# Substitutions in a minibinder against Glr0006

The target was the Glr0006 protein from Cyanophyceae: MEQSITENLWWVIPGKLGGVRKPTEAEIAELQASGVGGIVSVMDDPGNLDLYERAGLPYRWLPVKGGTAPTREQITQLQDFVEEQNALGAGVAVHCTSGRRRTGTFLAAYLIAQSHSSEEALQIVQTANPDVELREAQIEFLRNFARP

The starting design was a 94-residue helical minibinder: QEEEERLERIARRALRYIRRQARFAARALRRARRHGGHGRHYYRYLYSLLSFLESRLESLKKRYPRYFKDNSDAESLQRFLSRFRRRLQRLLSR

Structure prediction before any mutation:
Amino acid sequence: MEQSITENLWWVIPGKLGGVRKPTEAEIAELQASGVGGIVSVMDDPGNLDLYERAGLPYRWLPVKGGTAPTREQITQLQDFVEEQNALGAGVAVHCTSGRRRTGTFLAAYLIAQSHSSEEALQIVQTANPDVELREAQIEFLRNFARP
Amino acid sequence: QEEEERLERIARRALRYIRRQARFAARALRRARRHGGHGRHYYRYLYSLLSFLESRLESLKKRYPRYFKDNSDAESLQRFLSRFRRRLQRLLSR
Repeated sequence: MEQSITENLWWVIPGKLGGVRKPTEAEIAELQASGVGGIVSVMDDPGNLDLYERAGLPYRWLPVKGGTAPTREQITQLQDFVEEQNALGAGVAVHCTSGRRRTGTFLAAYLIAQSHSSEEALQIVQTANPDVELREAQIEFLRNFARP
Repeated sequence: QEEEERLERIARRALRYIRRQARFAARALRRARRHGGHGRHYYRYLYSLLSFLESRLESLKKRYPRYFKDNSDAESLQRFLSRFRRRLQRLLSR
């Protein structure tokens, strides 16, 4: 059962960074009305990038295979894009297909990079979206990423 | 005509979203107060979320004035958001 995109959108840093499922073309305007001015796809499929380009929606593609963790470089690229968009007053939404596991991993990693512990980052992600269930590889990545 | 119906649907869905997020935040606050084990960052996150939802609702009322004129659900939600944000502010203030 598919929710509307506005019901699916969840914020880990309200107005600045959140997660969402893969939007349809028609749903882009609803995302923008919700404060999303930049989008990051973490699907390993380039689907939707043409839609974001045509809509004039700033975007980045940081592909990750389903069930796997991102790289440290991809987190750096996410940080750069989020900081750029937030400086313009725009919120950023990260999506994969369902907007849960890969998306949740990127958002938690961002929070860790913002000086949260891995426990604090996961608490925020779980509060924002109780349906997030990370895979073992993703949890291990976050644990290692949190090391100084 | 069709455009007006489309805009109304967007506004109605956005209002429902804000209500759902407000309810999640309220439950999260009650659980955190009852059980402990949450740092100041967690309460700050909840406060930020409620503040954002309040701001979002104001923006929606301005963007979709026909839908929100005399909308008792939106007015009740505004009061709910304001009450819980103030409760969190007090908790964060010592």

All structures and effects on binding here were computed, not measured.

The site centred on target W11, P14 and G15, a largely nonpolar patch met by binder helix 2. On one flank lay target T6, E7, L9, E30, A33 and S34; on the other lay Q123, T127, A128 and P130. Each round was compared with the incumbent, the best design so far.

## Round 1: R16M, Y42G, Y45F, F52W

Binder R16 formed a salt bridge with target E7, Y42 hydrogen-bonded to T127, Y45 bonded to the W11 backbone, and F52 covered the central patch. The predicted verdict on replacing them was roughly unchanged binding, so the starting design stayed.

M16 lost the bridge, G42 bonded through its backbone to target Q123, and F45 and W52 both lay against W11. Retained aromatic packing may have cushioned the polar losses.

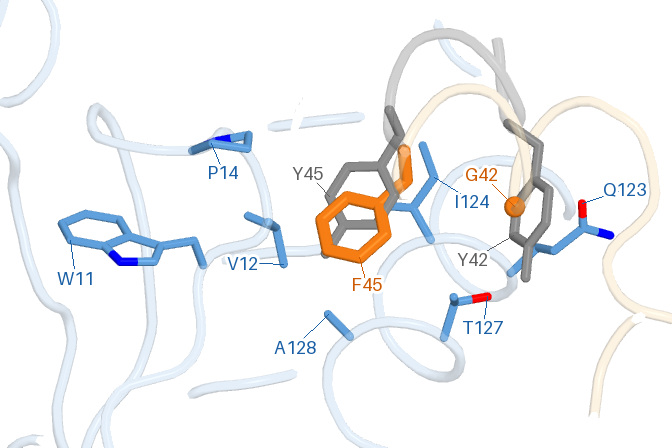
Y45F and Y42G are shown near target W11, Q123 and T127, with old side chains gray, new ones orange and target residues blue. In every panel, a dashed line is a polar contact in that particular model; the text counts only contacts that most of the models share.

## Round 2: Y17F, H41R, Y42F

Binder Y17 hydrogen-bonded to the target's L9 backbone, H41 rested against E120, and Y42 bonded to T127. The computed effect on binding was negative.

The variant could not be placed reliably. Both tyrosines lost their hydrogen-bonding hydroxyls, but that cost could not be separated from H41R.

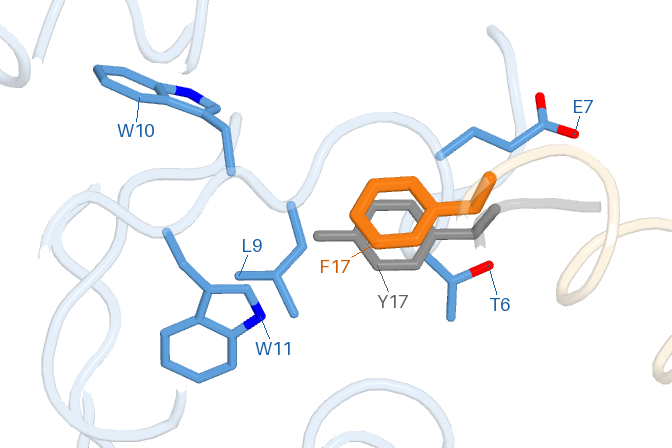
Y17F is shown beside target T6, E7 and L9.

## Round 3: R13L, F52W

Binder R13 paired with target E30, while F52 covered W11, P14 and G15. With these substitutions, the target was predicted to find the binder a much looser partner.

No dependable pose emerged. Since F52W had been tolerated in round 1, suspicion fell on leucine's inability to form a salt bridge.

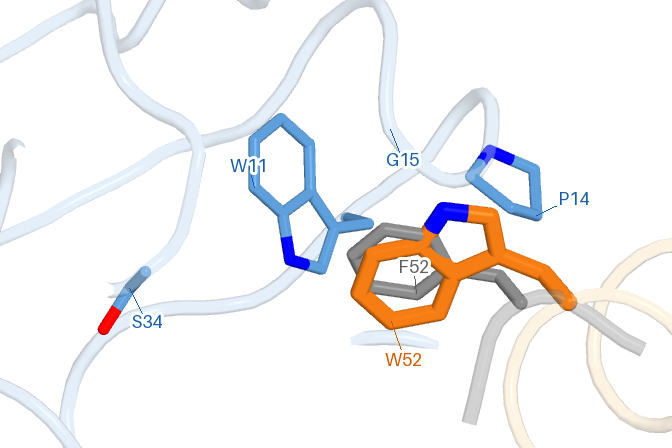
F52W is shown with target W11, P14 and G15.

## Round 4: Y42F, R56I

Binder Y42 hydrogen-bonded to target T127, and R56 to the A33 backbone. The modelled verdict was reduced binding.

The geometry was uncertain, but neither new side chain could donate a hydrogen bond. R56I was perhaps the costlier, because round 1 had managed without Y42.

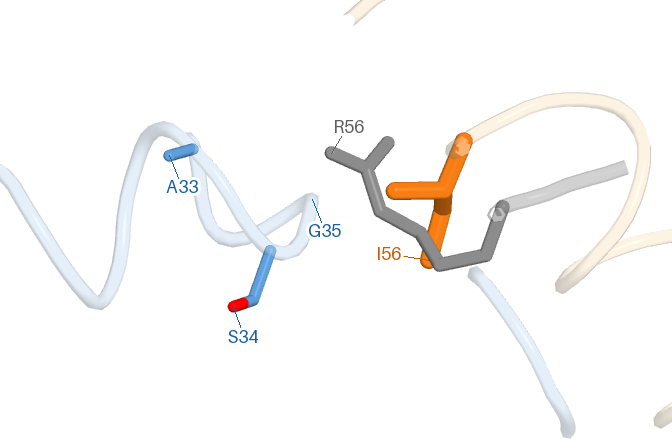
R56I is shown near target A33, S34 and G35.

## Round 5: I10K, Y45K, S48P, R56K

Binder I10 grazed target E30, Y45 lay among V12, P14, I124 and T127, S48 touched P14, and R56 bonded to A33. The predicted effect on binding was strongly negative.

No trustworthy complex resulted. Plausibly, lysine suited the nonpolar surroundings of position 45 poorly, and proline, lacking a backbone NH, disturbed helix 2.

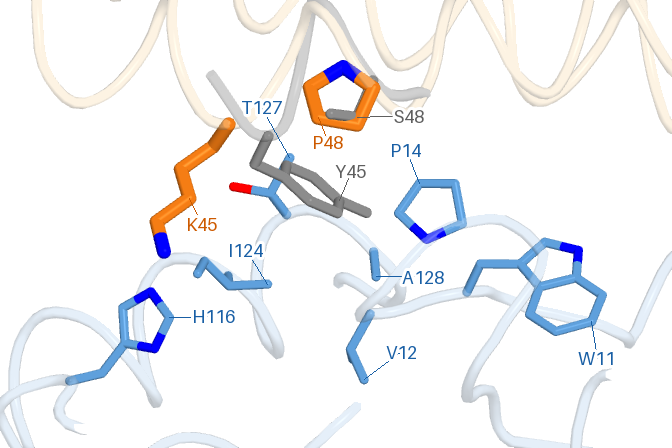
Y45K and S48P are laid onto the earlier pose, near target W11, P14 and I124.

## Round 6: R13N, Y17F, A28R

Binder R13 bridged to target E30, Y17 met T6 and L9, and A28 just reached T127. The substituted binder was expected to be a looser partner.

Its placement was unresolved. Losing the charge at position 13 echoed round 3, although no substitution was isolated.

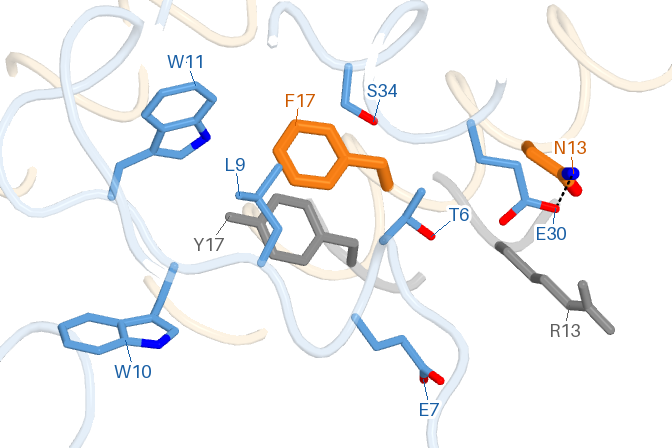
Y17F and R13N are shown with target T6, L9 and E30.

## Round 7: R16E, Y17R, Y42Q, F52L

Binder R16 paired with target E7, Y17 bonded to L9, Y42 bonded to T127, and F52 covered the central patch. The computed verdict was greatly reduced binding.

Without a reliable pose, the reasons were conjectural: E16 may have repelled target E7, and removing aromatic rings probably cost packing.

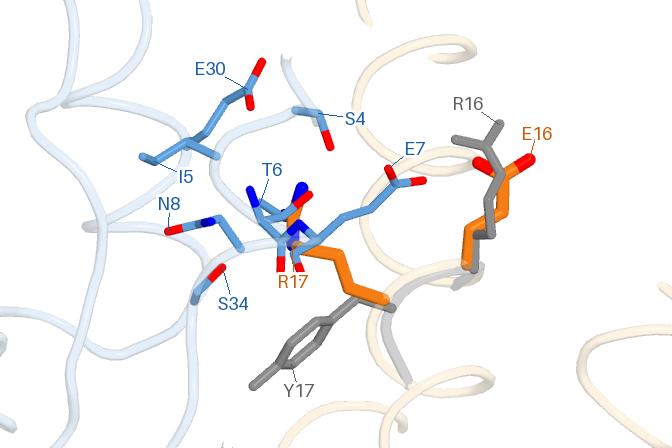
Y17R and R16E are laid onto the earlier pose, near target T6, E7 and E30.

## Round 8: F24K, S48D, Q78A

Binder F24 skimmed target P130, S48 touched P14, and Q78, in helix 3, had no lasting target contact. The predicted effect on binding was strongly positive, and this variant became the incumbent.

K24 hydrogen-bonded to the target's A128 backbone, D48 stayed against P14, and A78 remained uninvolved. Binder G37 and H41 gained hydrogen bonds to target Q123 and E120, respectively. Trading an underused ring for a donor that could reach a backbone carbonyl may have helped, though the substitutions shared the credit.

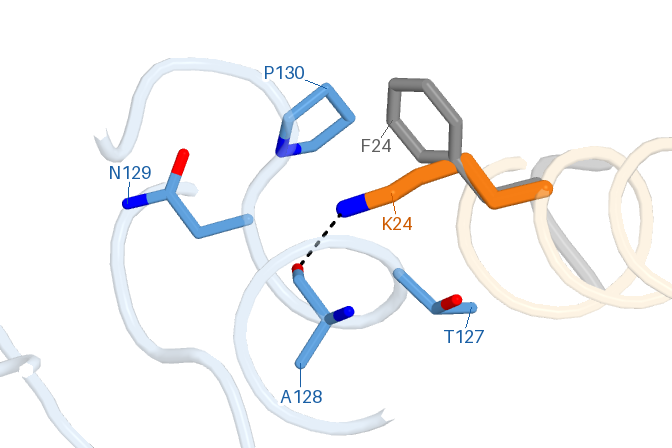
F24K is shown beside target A128 and P130.

## Round 9: Y42H, L49Q

Binder Y42 now lay across target Q123, I124 and T127, and L49 pressed against P14. With these substitutions, the target was predicted to find a far looser partner.

The new contacts could not be established. Glutamine may have placed a polar amide where the target's proline ring favored hydrocarbon.

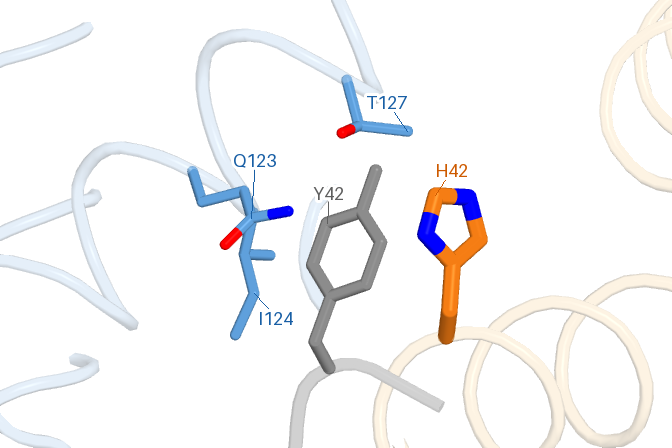
Y42H is shown with target Q123, I124 and T127.

## Round 10: R20T, K24N, D48F

Binder R20 and K24 bonded to the target backbone at E7 and A128, respectively, while D48 touched P14. The modelled verdict was sharply reduced binding.

T20 and N24 lost steady contact, F48 only brushed P14, and the hydrogen bonds from binder G37 and H41 vanished. The shorter side chains at 20 and 24 probably lacked the necessary reach.

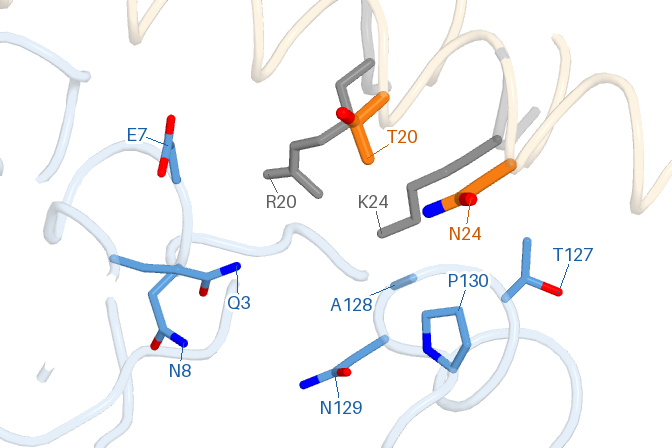
K24N and R20T are shown near target E7, A128 and P130.

## Round 11: A28S, Y45K

Binder A28 grazed target T127, while Y45 bonded to W11 and nestled against V12, P14 and I124. The computed effect on binding was severely negative.

As in round 5, a variant carrying Y45K had no credible pose, suggesting that a flexible, charged chain could not replace this ring.

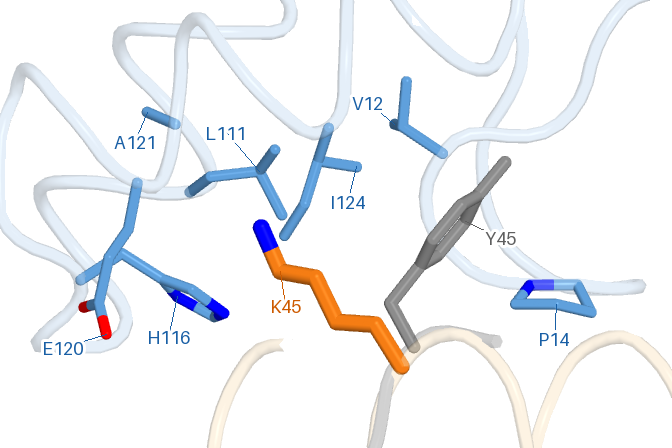
Y45K is laid onto the earlier pose, near target V12, P14 and I124.

## Round 12: R13Y, Y42L, D48T, F52A

Binder R13 now only brushed target E30, Y42 bonded to T127, and D48 and F52 both met P14. This variant was expected to be a much looser partner.

Its docking was uncertain. Alanine at 52 would have left the central patch poorly covered, one of several possible causes.

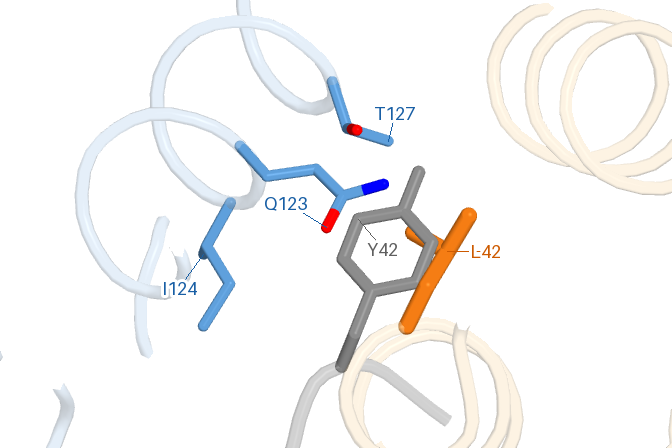
Y42L is shown beside target Q123, I124 and T127.

## Round 13: Y17A, Q21S, L29I, F52W

Binder Y17 touched target T6 and E7 and bonded to L9, Q21 grazed L9, L29 had no persistent target contact, and F52 covered the central patch. The predicted verdict was improved binding, and all these substitutions were carried forward.

A17 still touched T6 and E7, so the tyrosine's hydrogen bond was dispensable here. S21 and I29 made no steady target contact. W52 kept phenylalanine's partners and perhaps covered them more fully, although F52W had brought no overall gain in rounds 1 and 3.

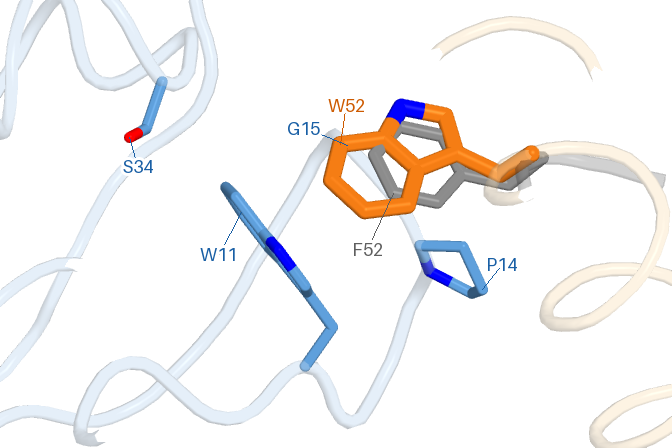
F52W is shown against target W11, P14 and G15.

## Round 14: A28E, D48E

Binder A28 lay just within reach of target T127, and D48 rested on P14. The modelled effect of these glutamates on binding was strongly negative.

No reliable arrangement was found. A carboxylate at 28 may have been unwelcome near the backbone carbonyls ending the target's helix, or the longer chain at 48 may have crowded P14.

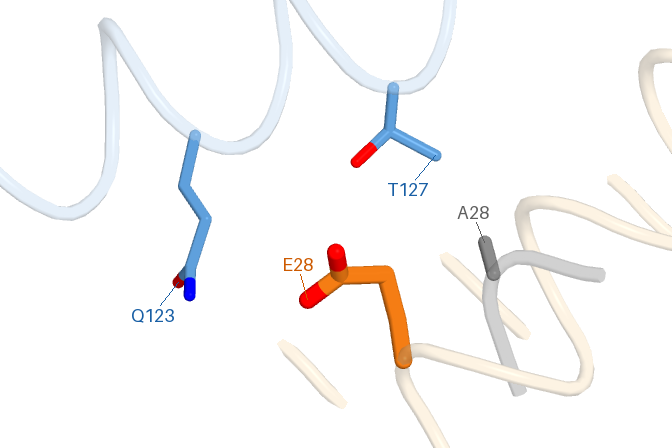
A28E is shown near target Q123 and T127.

## Round 15: H41R, Y42K

Binder H41 touched target H116 and bonded to E120, while Y42 contacted Q123 and I124 and bonded to T127. The target was predicted to find this variant a looser partner.

R41 gained a salt bridge to E120 and a hydrogen bond to H116. However, K42 lost the I124 contact and T127 bond, binder Y45 left P14, and G37 lost its bond to Q123. These losses apparently outweighed the new charge pair.

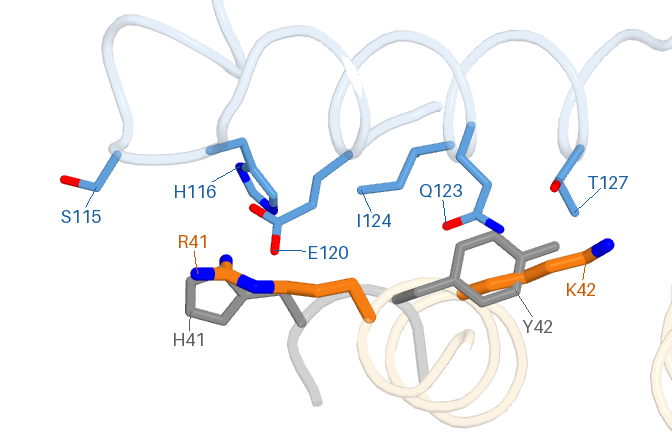
H41R and Y42K are shown with target H116, E120 and T127.

## Round 16: R20A, A28R

Binder R20 by now only skimmed target Q3 and E7, and A28 grazed T127. The computed verdict was improved binding, making this the incumbent.

A20 made only faint contact, but R28 hydrogen-bonded to the target's T127 and A128 backbones and lay against P130. The pose shifted: binder K24 switched to the E7 backbone, A17 moved to S34, and R16 lost its salt bridge. Arginine plausibly suited the carbonyls at this helix end; in round 6, different companions and a different incumbent may have masked that benefit.

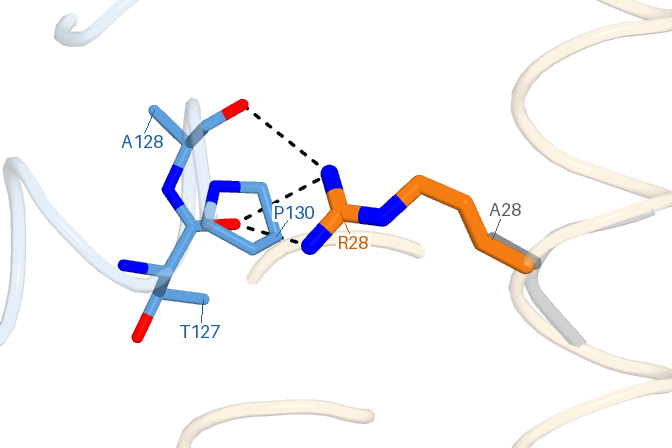
A28R is shown near target T127, A128 and P130, with the earlier binder laid onto the variant's pose.

## Round 17: A20V, R28K, H41R, Y45F

Binder A20 brushed target T6 and E7, R28 bonded to T127 and A128, H41 touched Q123 and T127, and Y45 bonded to W11. The predicted effect on binding was heavily negative.

V20 packed more closely, but K28 and R41 made only glancing contact, and F45 met W11 and P14 without a hydrogen bond. Lysine probably could not reproduce arginine's broad array of donors. The hydroxyl at 45, expendable in round 1, may also have mattered more in this pose.

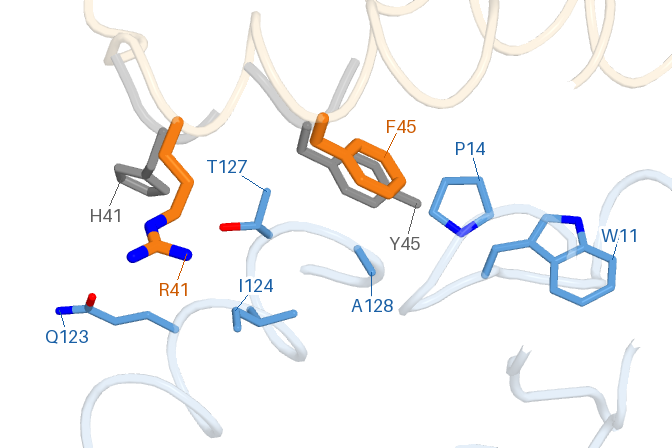
Y45F and H41R are shown with target W11, P14, Q123 and T127.

## Round 18: H41P, Y42K

Binder H41 rested against target Q123 and T127, while Y42 now scarcely reached T127. With these substitutions, the binder was expected to be a far looser partner.

P41 still touched Q123, and K42 contacted T127 and bonded through its backbone to Q123. The contacts did not explain the drop; proline may have strained helix 2.

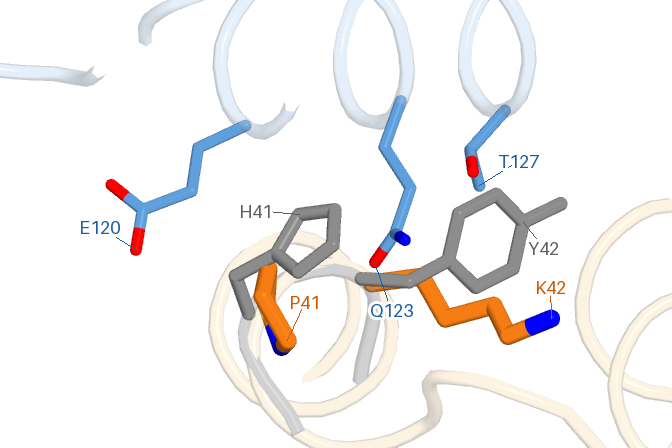
H41P and Y42K are shown near target E120, Q123 and T127, with the earlier binder laid onto the variant's pose.

## The final design and the target's preferences

The best design came from round 16 and was predicted to bind far better than the start. It carried Y17A, R20A, Q21S, F24K, A28R, L29I, S48D, F52W and Q78A.

Its sequence was: QEEEERLERIARRALRAIRASARKAARRIRRARRHGGHGRHYYRYLYDLLSWLESRLESLKKRYPRYFKDNSDAESLARFLSRFRRRLQRLLSR

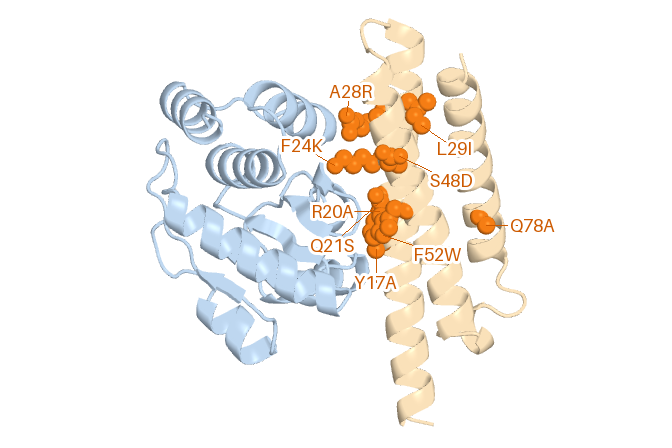
The final complex is shown with the target pale blue, the binder pale orange and the substituted side chains as orange spheres.

The predictions favored a nonpolar centre on binder helix 2: a large aromatic at 52 over target W11, P14 and G15, leucine at 49 against P14, and tyrosine at 45 bonding to the W11 backbone. Histidine was preferred at 41, beside target Q123 and T127.

Around that centre, they favored long, positively charged donors. Binder K24, R28 and R56 reached the target backbone, while R13 and R27 formed salt bridges with target E30 and E7, respectively. Alanine sufficed at binder positions 17 and 20.

They disfavored variants with lysine at 45, glutamine at 49, a nonaromatic residue at 52, glutamate at 28, an uncharged residue at 13, or proline in helix 2. Because every round combined substitutions, these single-position preferences remained inferences.